Nanobody variants against hydrogenase 3 maturation protease

The target is hydrogenase 3 maturation protease from Escherichia coli O157:H7. The site consists mostly of loops, where acidic residues lie beside a hydrophobic stretch rich in methionine.

Target sequence: TDVLLCVGNSMMGDDGAGPLLAEKCAAAPKGNWVVIDGGSAPENDIVAIRELRPTRLLIVDATDMGLNPGEIRIIDPDDIAEMFMMTTHNMPLNYLIDQLKEDIGEVIFLGIQPDIVGFYYPMTQPIKDAVETVYQRLEGWEGNGGFAQLAVEEE

Starting nanobody (VHH): EVQLVESGGGLVQPGGSLTLSCAASGFTFSTYYMAWYRQAPGKKRELVAFINTDGVPLYMDSVKGRFTISRDNAKNSVYLQMNSLRAEDTAVYYCAADKLKSIRPSWGQGTLVTVSS

Predicted structure:
Amino acid sequence: TDVLLCVGNSMMGDDGAGPLLAEKCAAAPKGNWVVIDGGSAPENDIVAIRELRPTRLLIVDATDMGLNPGEIRIIDPDDIAEMFMMTTHNMPLNYLIDQLKEDIGEVIFLGIQPDIVGFYYPMTQPIKDAVETVYQRLEGWEGNGGFAQLAVEEE
Amino acid sequence: EVQLVESGGGLVQPGGSLTLSCAASGFTFSTYYMAWYRQAPGKKRELVAFINTDGVPLYMDSVKGRFTISRDNAKNSVYLQMNSLRAEDTAVYYCAADKLKSIRPSWGQGTLVTVSS
Repeated sequence: TDVLLCVGNSMMGDDGAGPLLAEKCAAAPKGNWVVIDGGSAPENDIVAIRELRPTRLLIVDATDMGLNPGEIRIIDPDDIAEMFMMTTHNMPLNYLIDQLKEDIGEVIFLGIQPDIVGFYYPMTQPIKDAVETVYQRLEGWEGNGGFAQLAVEEE
Repeated sequence: EVQLVESGGGLVQPGGSLTLSCAASGFTFSTYYMAWYRQAPGKKRELVAFINTDGVPLYMDSVKGRFTISRDNAKNSVYLQMNSLRAEDTAVYYCAADKLKSIRPSWGQGTLVTVSS
């Protein structure tokens, strides 16, 4: 079973990327993904996800990676152990993924670089376009979906 | 320019206590998530404790019940109270700060904690 966990807050501009993807999938399913709109508190979905016993979990969230708005990258938490993200109940990204990895064979995190994150601010066009790109790639998804992995700067 | 300056490290015997401090400047402190990380020789840097903008903490299992993270937004400072110290707590401790949904934290230069008899 393939599970897609969409993370974000639709009321916060480009942080609505994940919810928009979930909305697109609900309106017109793509591939065989079981889609979960985790909102701003994805840790509340950990039990439900583990009960689905997925072989593959794809997590999509708006993520400030220092890139141009709308850029999409696969983020390997094993390569970026210093990351902390996910503000509700304050789980850093690698901690959240570690909780899920215990029972799931493959966990993939996909970040979409936001431009504007603000209360009631509209989503920008580059992020809408990025979400559409991810949505189309859900059909026949293999490996990292054809997306580049985020380059990790060391020492 | 973001600056994070740690202090309070030193040599302590097992079972002892230390308080680490991190003084922050160059950003709106109250809107940043703060964390303590540590790096033991030959090991990867690891999260120790994390505190959100509302002061709600998160601890790794290895330090739960022994360490307490706190913040003082009026003083632009974050603290780590370390009790019941063990040899395995020996490491350089780093203060980190980041914004919501960011993977681009700012780091201090670190303060050494040595737990040895």

Every structure here is computed, and every statement about binding is inferred from those structures rather than measured. Residues are numbered sequentially along each chain, not by an antibody scheme. Each trial makes one or more swaps in the reference, the best design so far, and is compared with it.

Trial 1. Y33M/V56L changes the binder's CDR1 Tyr33, which rests on target Thr87, and CDR2 Val56, which has no steady partner. The variant is expected to be a slightly weaker binder, so the start remains the reference. Met33 meets target Met86 and Leu56 finds no lasting contact, while the pose shifts and loses contacts with target Met91, Pro92 and Tyr95. That shift may be the cost, though neither swap can be singled out.

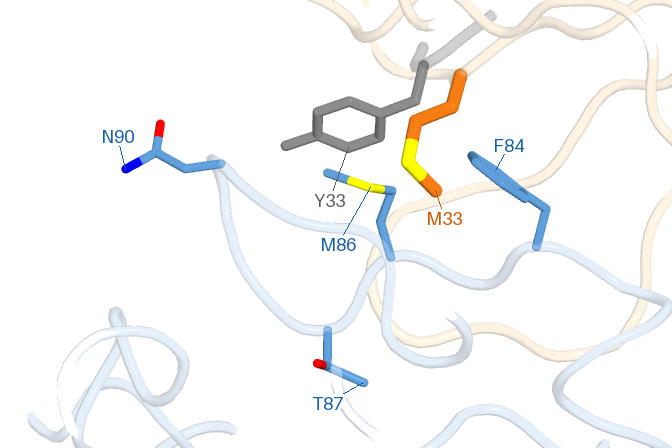
Y33M, with the old side chain in gray, the new one in orange, and target Phe84, Met86, Thr87 and Asn90 in blue. These views use one predicted model apiece and draw its polar contacts as dashes; the text counts only contacts that most of the models share.

Trial 2. D98N replaces a CDR3 aspartate that makes no steady target contact. The result is expected to be a stronger binder and becomes the reference. Asn98 lies against target Phe84 and hydrogen-bonds to its backbone, while binder Tyr33 and Phe50 gain contact with target Met86. An amide can donate a hydrogen bond and is easier to bury than a carboxylate, which probably suits this hydrophobic loop.

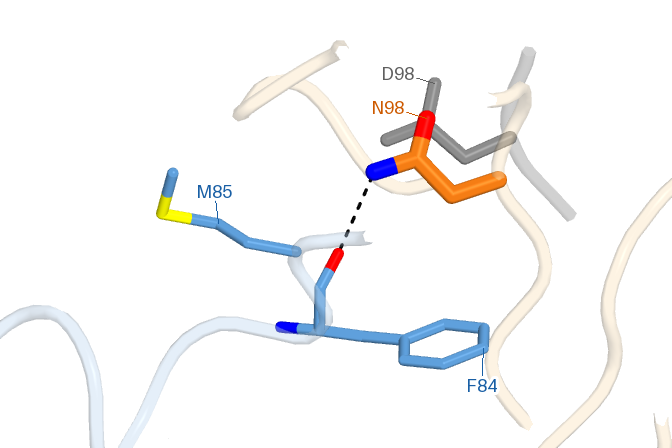
D98N beside target Phe84 and Met85.

Trial 3. M34Y/L100F alters CDR1 Met34, which only grazes target Phe84, and CDR3 Leu100, which sits against target Met86 and Thr88. Predicted binding is about the same, and the pair is not kept. Tyr34 stays marginal to the interface, and Phe100 touches target Thr87 and Thr88. The ring seems to trade one contact for another, although the two swaps are not separated here.

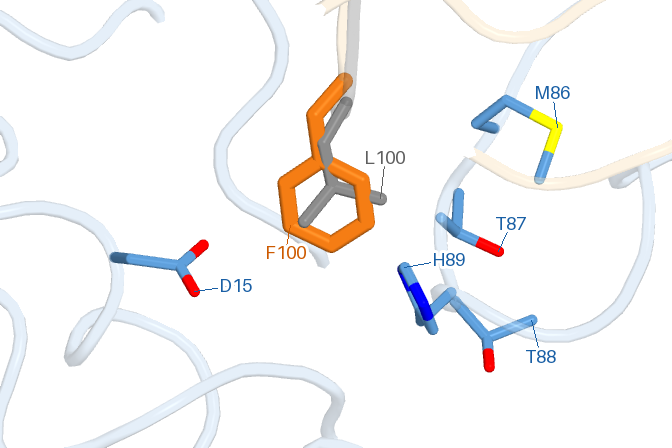
L100F with target Asp15 and the loop from Met86 to His89.

Trial 4. L100F/R104H combines the same swap of Leu100, on target Met86 and Thr88, with one at CDR3 Arg104, which forms a salt bridge with target Asp64. An equally strong binder is expected, so the reference stands. Phe100 again meets target Thr87 and Thr88, and His104 leans on target Met65. New packing may offset the lost charge pair.

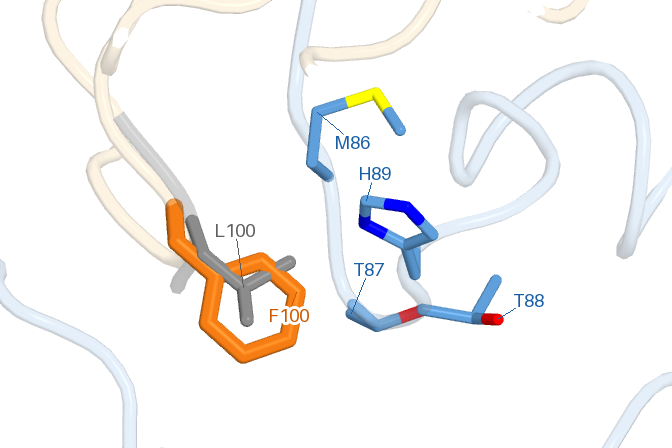
L100F alongside target Met86, Thr87, Thr88 and His89.

Trial 5. N52T replaces CDR2 Asn52, which touches target His89 and hydrogen-bonds to it. This variant is expected to be a weaker binder and is dropped. Thr52 hardly reaches the histidine, and binder Asp54 loses its own hydrogen bond to it. The shorter, branched threonine probably cannot place its polar group where the amide sits.

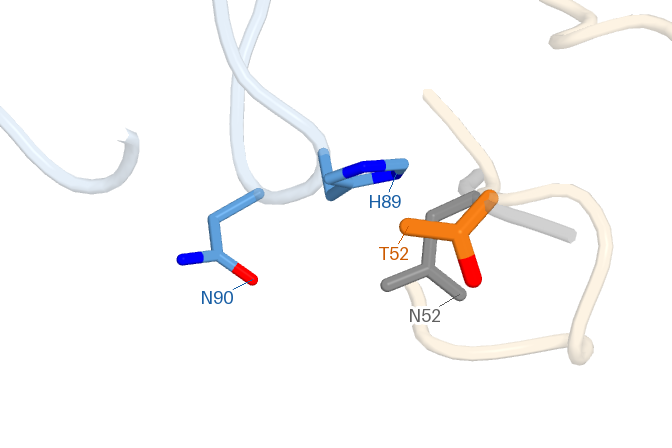
N52T near target His89 and Asn90.

Trial 6. Y33D changes the CDR1 tyrosine that now covers target Phe84, Met86 and His89 and hydrogen-bonds to the last. A weaker binder is expected, and Tyr33 stays. Asp33 keeps the same partners, but binder Asn52 gives up its packing on target His89 and bonds to that residue's backbone instead. A small charged group is likely a poor substitute for a ring against two hydrophobic side chains.

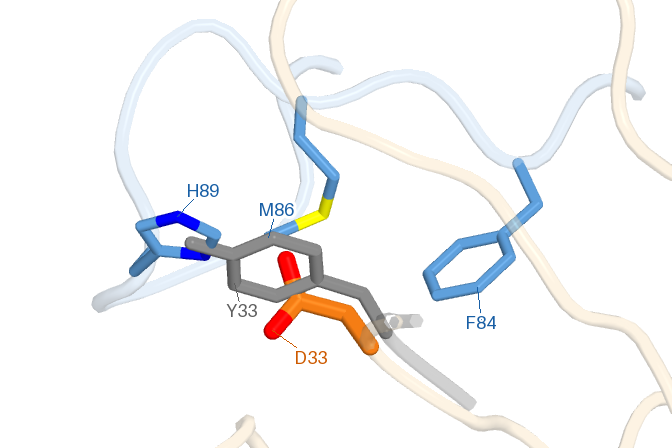
Y33D among target Phe84, Met86 and His89.

Trial 7. M34Y/R104H changes binder Met34, at the fringe of target Phe84, and binder Arg104, the salt bridge partner of target Asp64. Together they are expected to give a stronger binder, and both enter the reference. Tyr34 still scarcely touches the target, while His104 exchanges the salt bridge for contact with target Met65. These contacts do not explain the gain, and each swap has already appeared in a neutral pairing with L100F, so this trial credits neither alone.

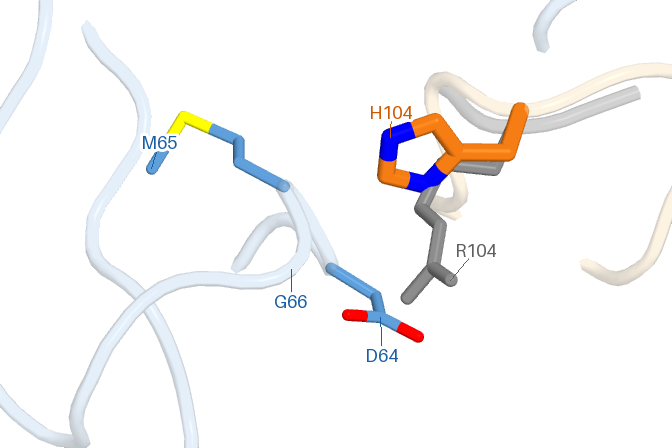
R104H next to target Asp64, Met65 and Gly66.

Trial 8. P105G removes the CDR3 proline ring that rests on target Phe84. The design is expected to be a stronger binder and takes over as the reference. Gly105 has little contact with that phenylalanine, and no new contact accounts for the result. A more flexible backbone may let CDR3 settle better, or the missing ring may leave the phenylalanine more room.

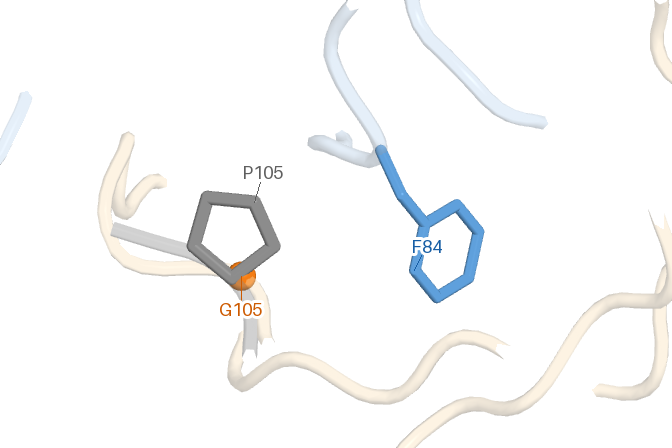
P105G beside target Phe84.

Trial 9. H104Y enlarges the CDR3 histidine, which in this reference hydrogen-bonds to the backbone of target Gly66. The prediction is for a weaker binder, so the swap is set aside. Tyr104 bonds to the backbone of target Met65 instead and lies across Met65 and Gly66. Despite the added packing, the longer ring may fit this edge of the site less comfortably.

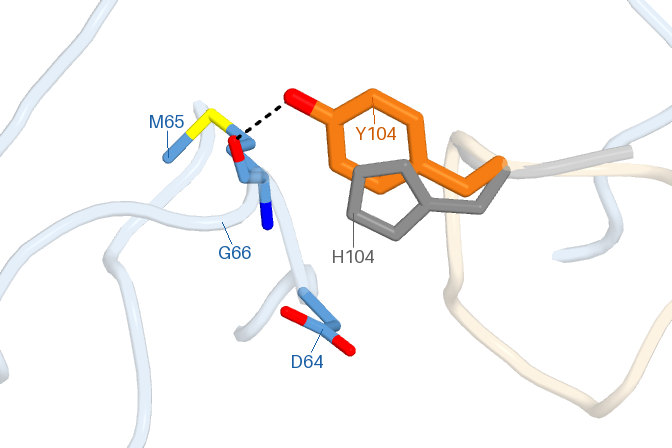
H104Y with target Asp64, Met65 and Gly66.

Trial 10. I103K replaces CDR3 Ile103, which nestles among target Met65, Met83, Met85 and Leu150 and pairs backbone to backbone with target Asp64. It is expected to make a far weaker binder and is not kept. Lys103 retains the backbone bond and most of those neighbors, losing target Met83. The likely penalty is burying a charge in a hydrophobic pocket.

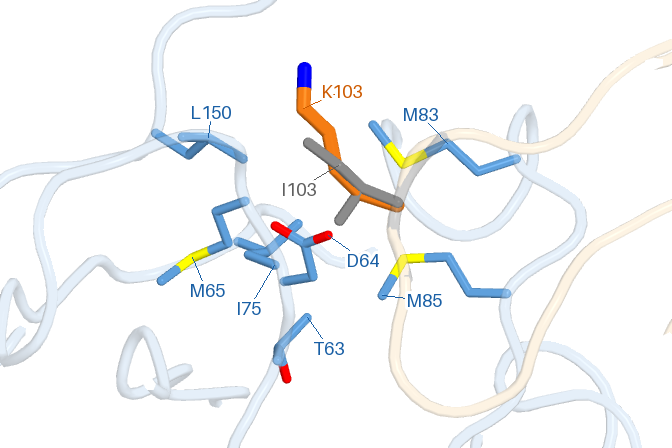
I103K surrounded by target Asp64, Met65, Ile75, Met83, Met85 and Leu150.

Trial 11. D54E lengthens the CDR2 aspartate that hydrogen-bonds to target His89. Expected binding is essentially unchanged, and the reference keeps Asp54. Glu54 only brushes the histidine, while binder Phe50 gains contact with it and binder Arg45 forms a salt bridge with target Glu82. Either the original bond contributes little or these gains make up for it.

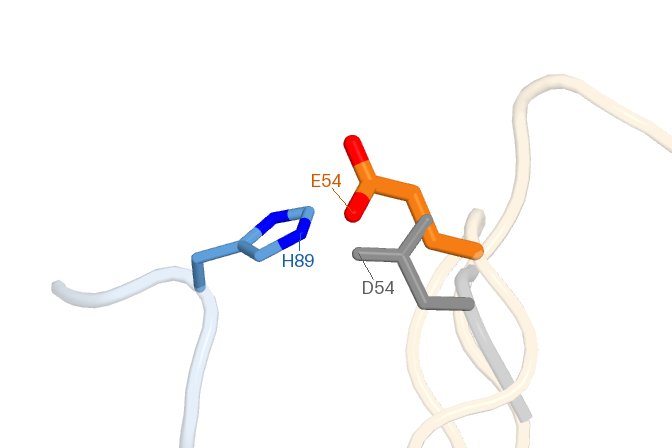
D54E near target His89.

Trial 12. H104R returns arginine to CDR3 in place of the histidine bonded to the backbone of target Gly66. A slightly weaker binder is expected, so His104 is retained. Arg104 makes only glancing contact with target Glu153 and Glu155, without recovering its earlier salt bridge, and binder Ile103 loses target Met83. This isolates a small advantage for histidine, perhaps because the long arginine finds no settled partner.

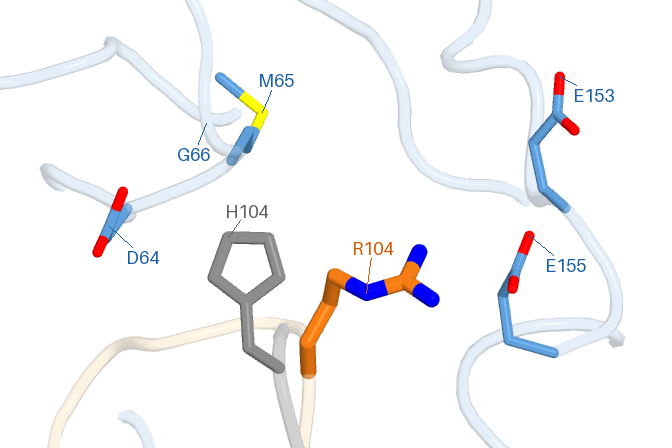
H104R with target Asp64, Met65, Gly66, Glu153 and Glu155.

Trial 13. A96Y puts a large ring at the base of CDR3, where Ala96 touches target Phe84. The variant is expected to be a much weaker binder and is discarded. Tyr96 contacts target Met85 and hydrogen-bonds to the backbone there and at Phe84, but binder Tyr33 and Ala35 both lose that phenylalanine. The ring probably crowds the space the target side chain needs, at a cost the new bonds cannot repay.

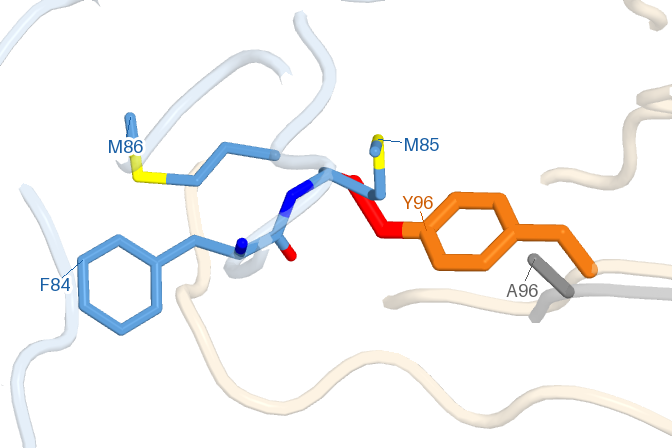
A96Y beside target Phe84, Met85 and Met86.

Trial 14. L100F, now alone, replaces the CDR3 leucine lying on target Met86 and Thr88. The design is expected to be neither a stronger nor a weaker binder, and Leu100 stays. Phe100 keeps both partners and adds target Thr87. The position appears to accept either hydrophobic side chain, with no reward for the extra size.

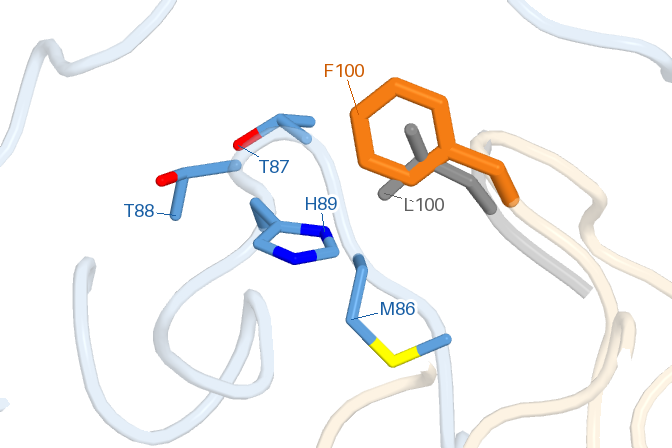
L100F against target Met86, Thr87, Thr88 and His89.

Trial 15. H104P puts proline in place of the CDR3 histidine that bonds to the backbone of target Gly66. Predicted binding holds level, leaving the reference as it is. Pro104 sits against target Met83 and makes a backbone hydrogen bond with target Phe84. The histidine's bond therefore seems replaceable, and compactness may be what distinguishes histidine and proline from tyrosine and arginine.

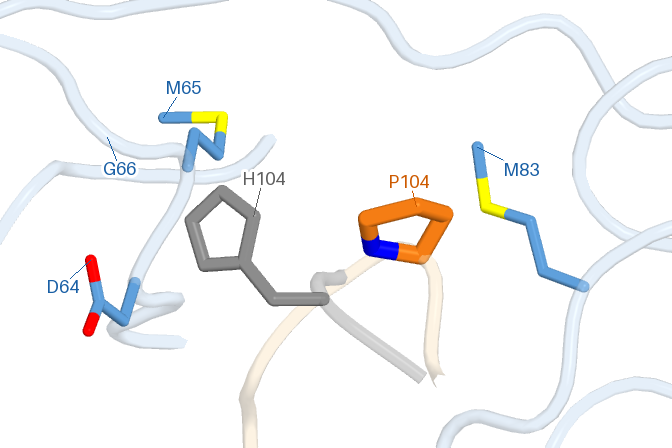
H104P with target Asp64, Met65, Gly66 and Met83.

Trial 16. A35M extends CDR1 Ala35, whose methyl group meets target Phe84. A far weaker binder is expected, and the alanine is kept. Met35 reaches target Pro92 instead, while binder Tyr33 and Tyr37 both lose target Phe84. As at binder position 96, added bulk probably fills the hollow that receives the target's ring.

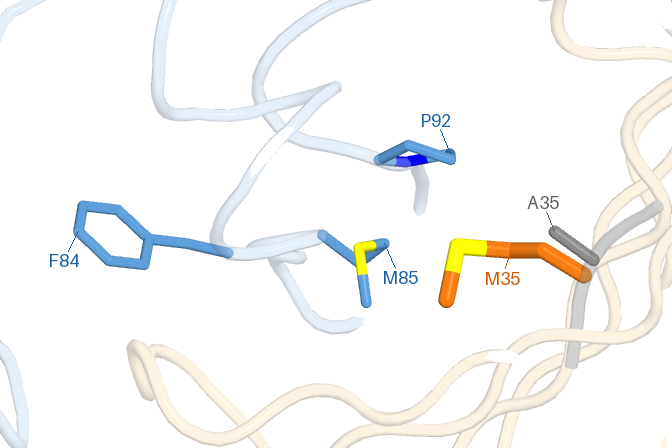
A35M near target Phe84, Met85 and Pro92.

Trial 17. S102R changes CDR3 Ser102, which only skims target Asp64, Phe84 and Met85. The result is expected to be a comparable binder and is not carried forward. Arg102 lies against target Asp64 without forming a salt bridge. Simply placing a positive charge near this acid appears to add little.

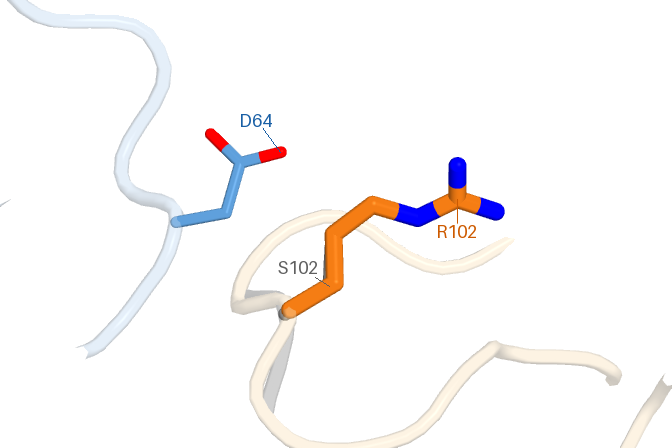
S102R next to target Asp64.

Trial 18. Y33A strips the ring from CDR1 Tyr33, which spans target Phe84, Met86 and His89 and hydrogen-bonds to the histidine. This is expected to be a weaker binder, so the reference holds. Ala33 touches only target Met86. Together with the aspartate variant, this suggests that the tyrosine's broad aromatic surface matters.

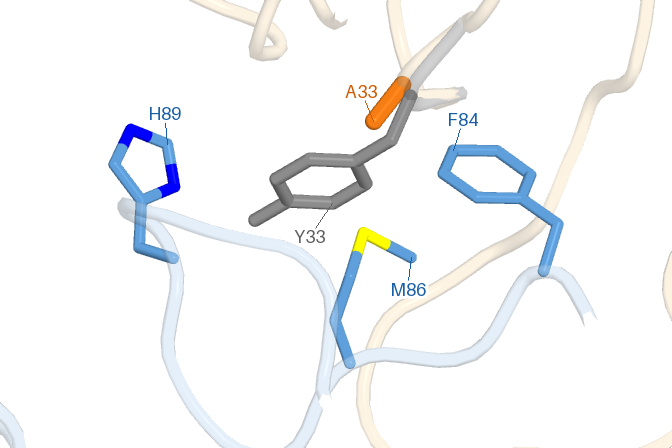
Y33A with target Phe84, Met86 and His89.

The best design overall is the reference from trial 8, which carries M34Y/D98N/R104H/P105G. It is expected to be a far stronger binder than the start, and its interface is predicted with confidence.

Final sequence: EVQLVESGGGLVQPGGSLTLSCAASGFTFSTYYYAWYRQAPGKKRELVAFINTDGVPLYMDSVKGRFTISRDNAKNSVYLQMNSLRAEDTAVYYCAANKLKSIHGSWGQGTLVTVSS

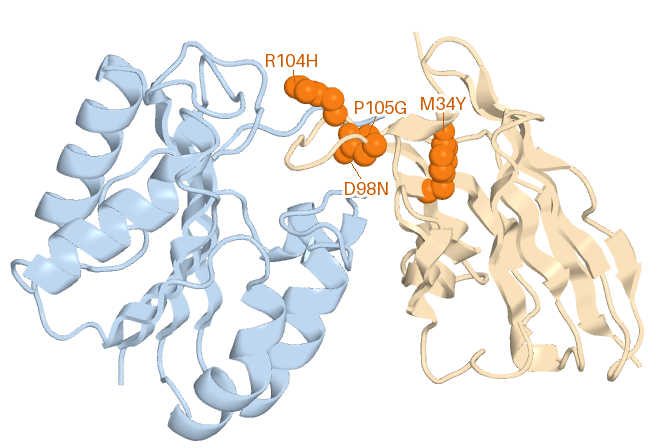
The whole final complex, with the target in pale blue, the binder in pale orange and the side chains that differ from the start as orange spheres.

The predictions favor a binder that makes room for target Phe84. Small side chains at binder positions 35 and 96 receive it, surrounded by the aromatic Tyr33, Tyr37, Phe50 and Trp107. Nearby in CDR3, neutral Asn98 is preferred to aspartate, and Gly105 to proline. Binder position 103 calls for a hydrophobic side chain among the target's methionines, while binder Tyr33 and Asn52 supply hydrogen bonds to target His89. Binder Lys101 forms salt bridges with target Asp15 and Asp61 in the model, though no trial tests it.

There is more latitude at binder positions 54, 100 and 102, and position 104 does best with a compact histidine or proline. The predictions argue most strongly against bulk at 35 or 96 and a buried charge at 103, and also against removing the ring at 33 or the amide at 52.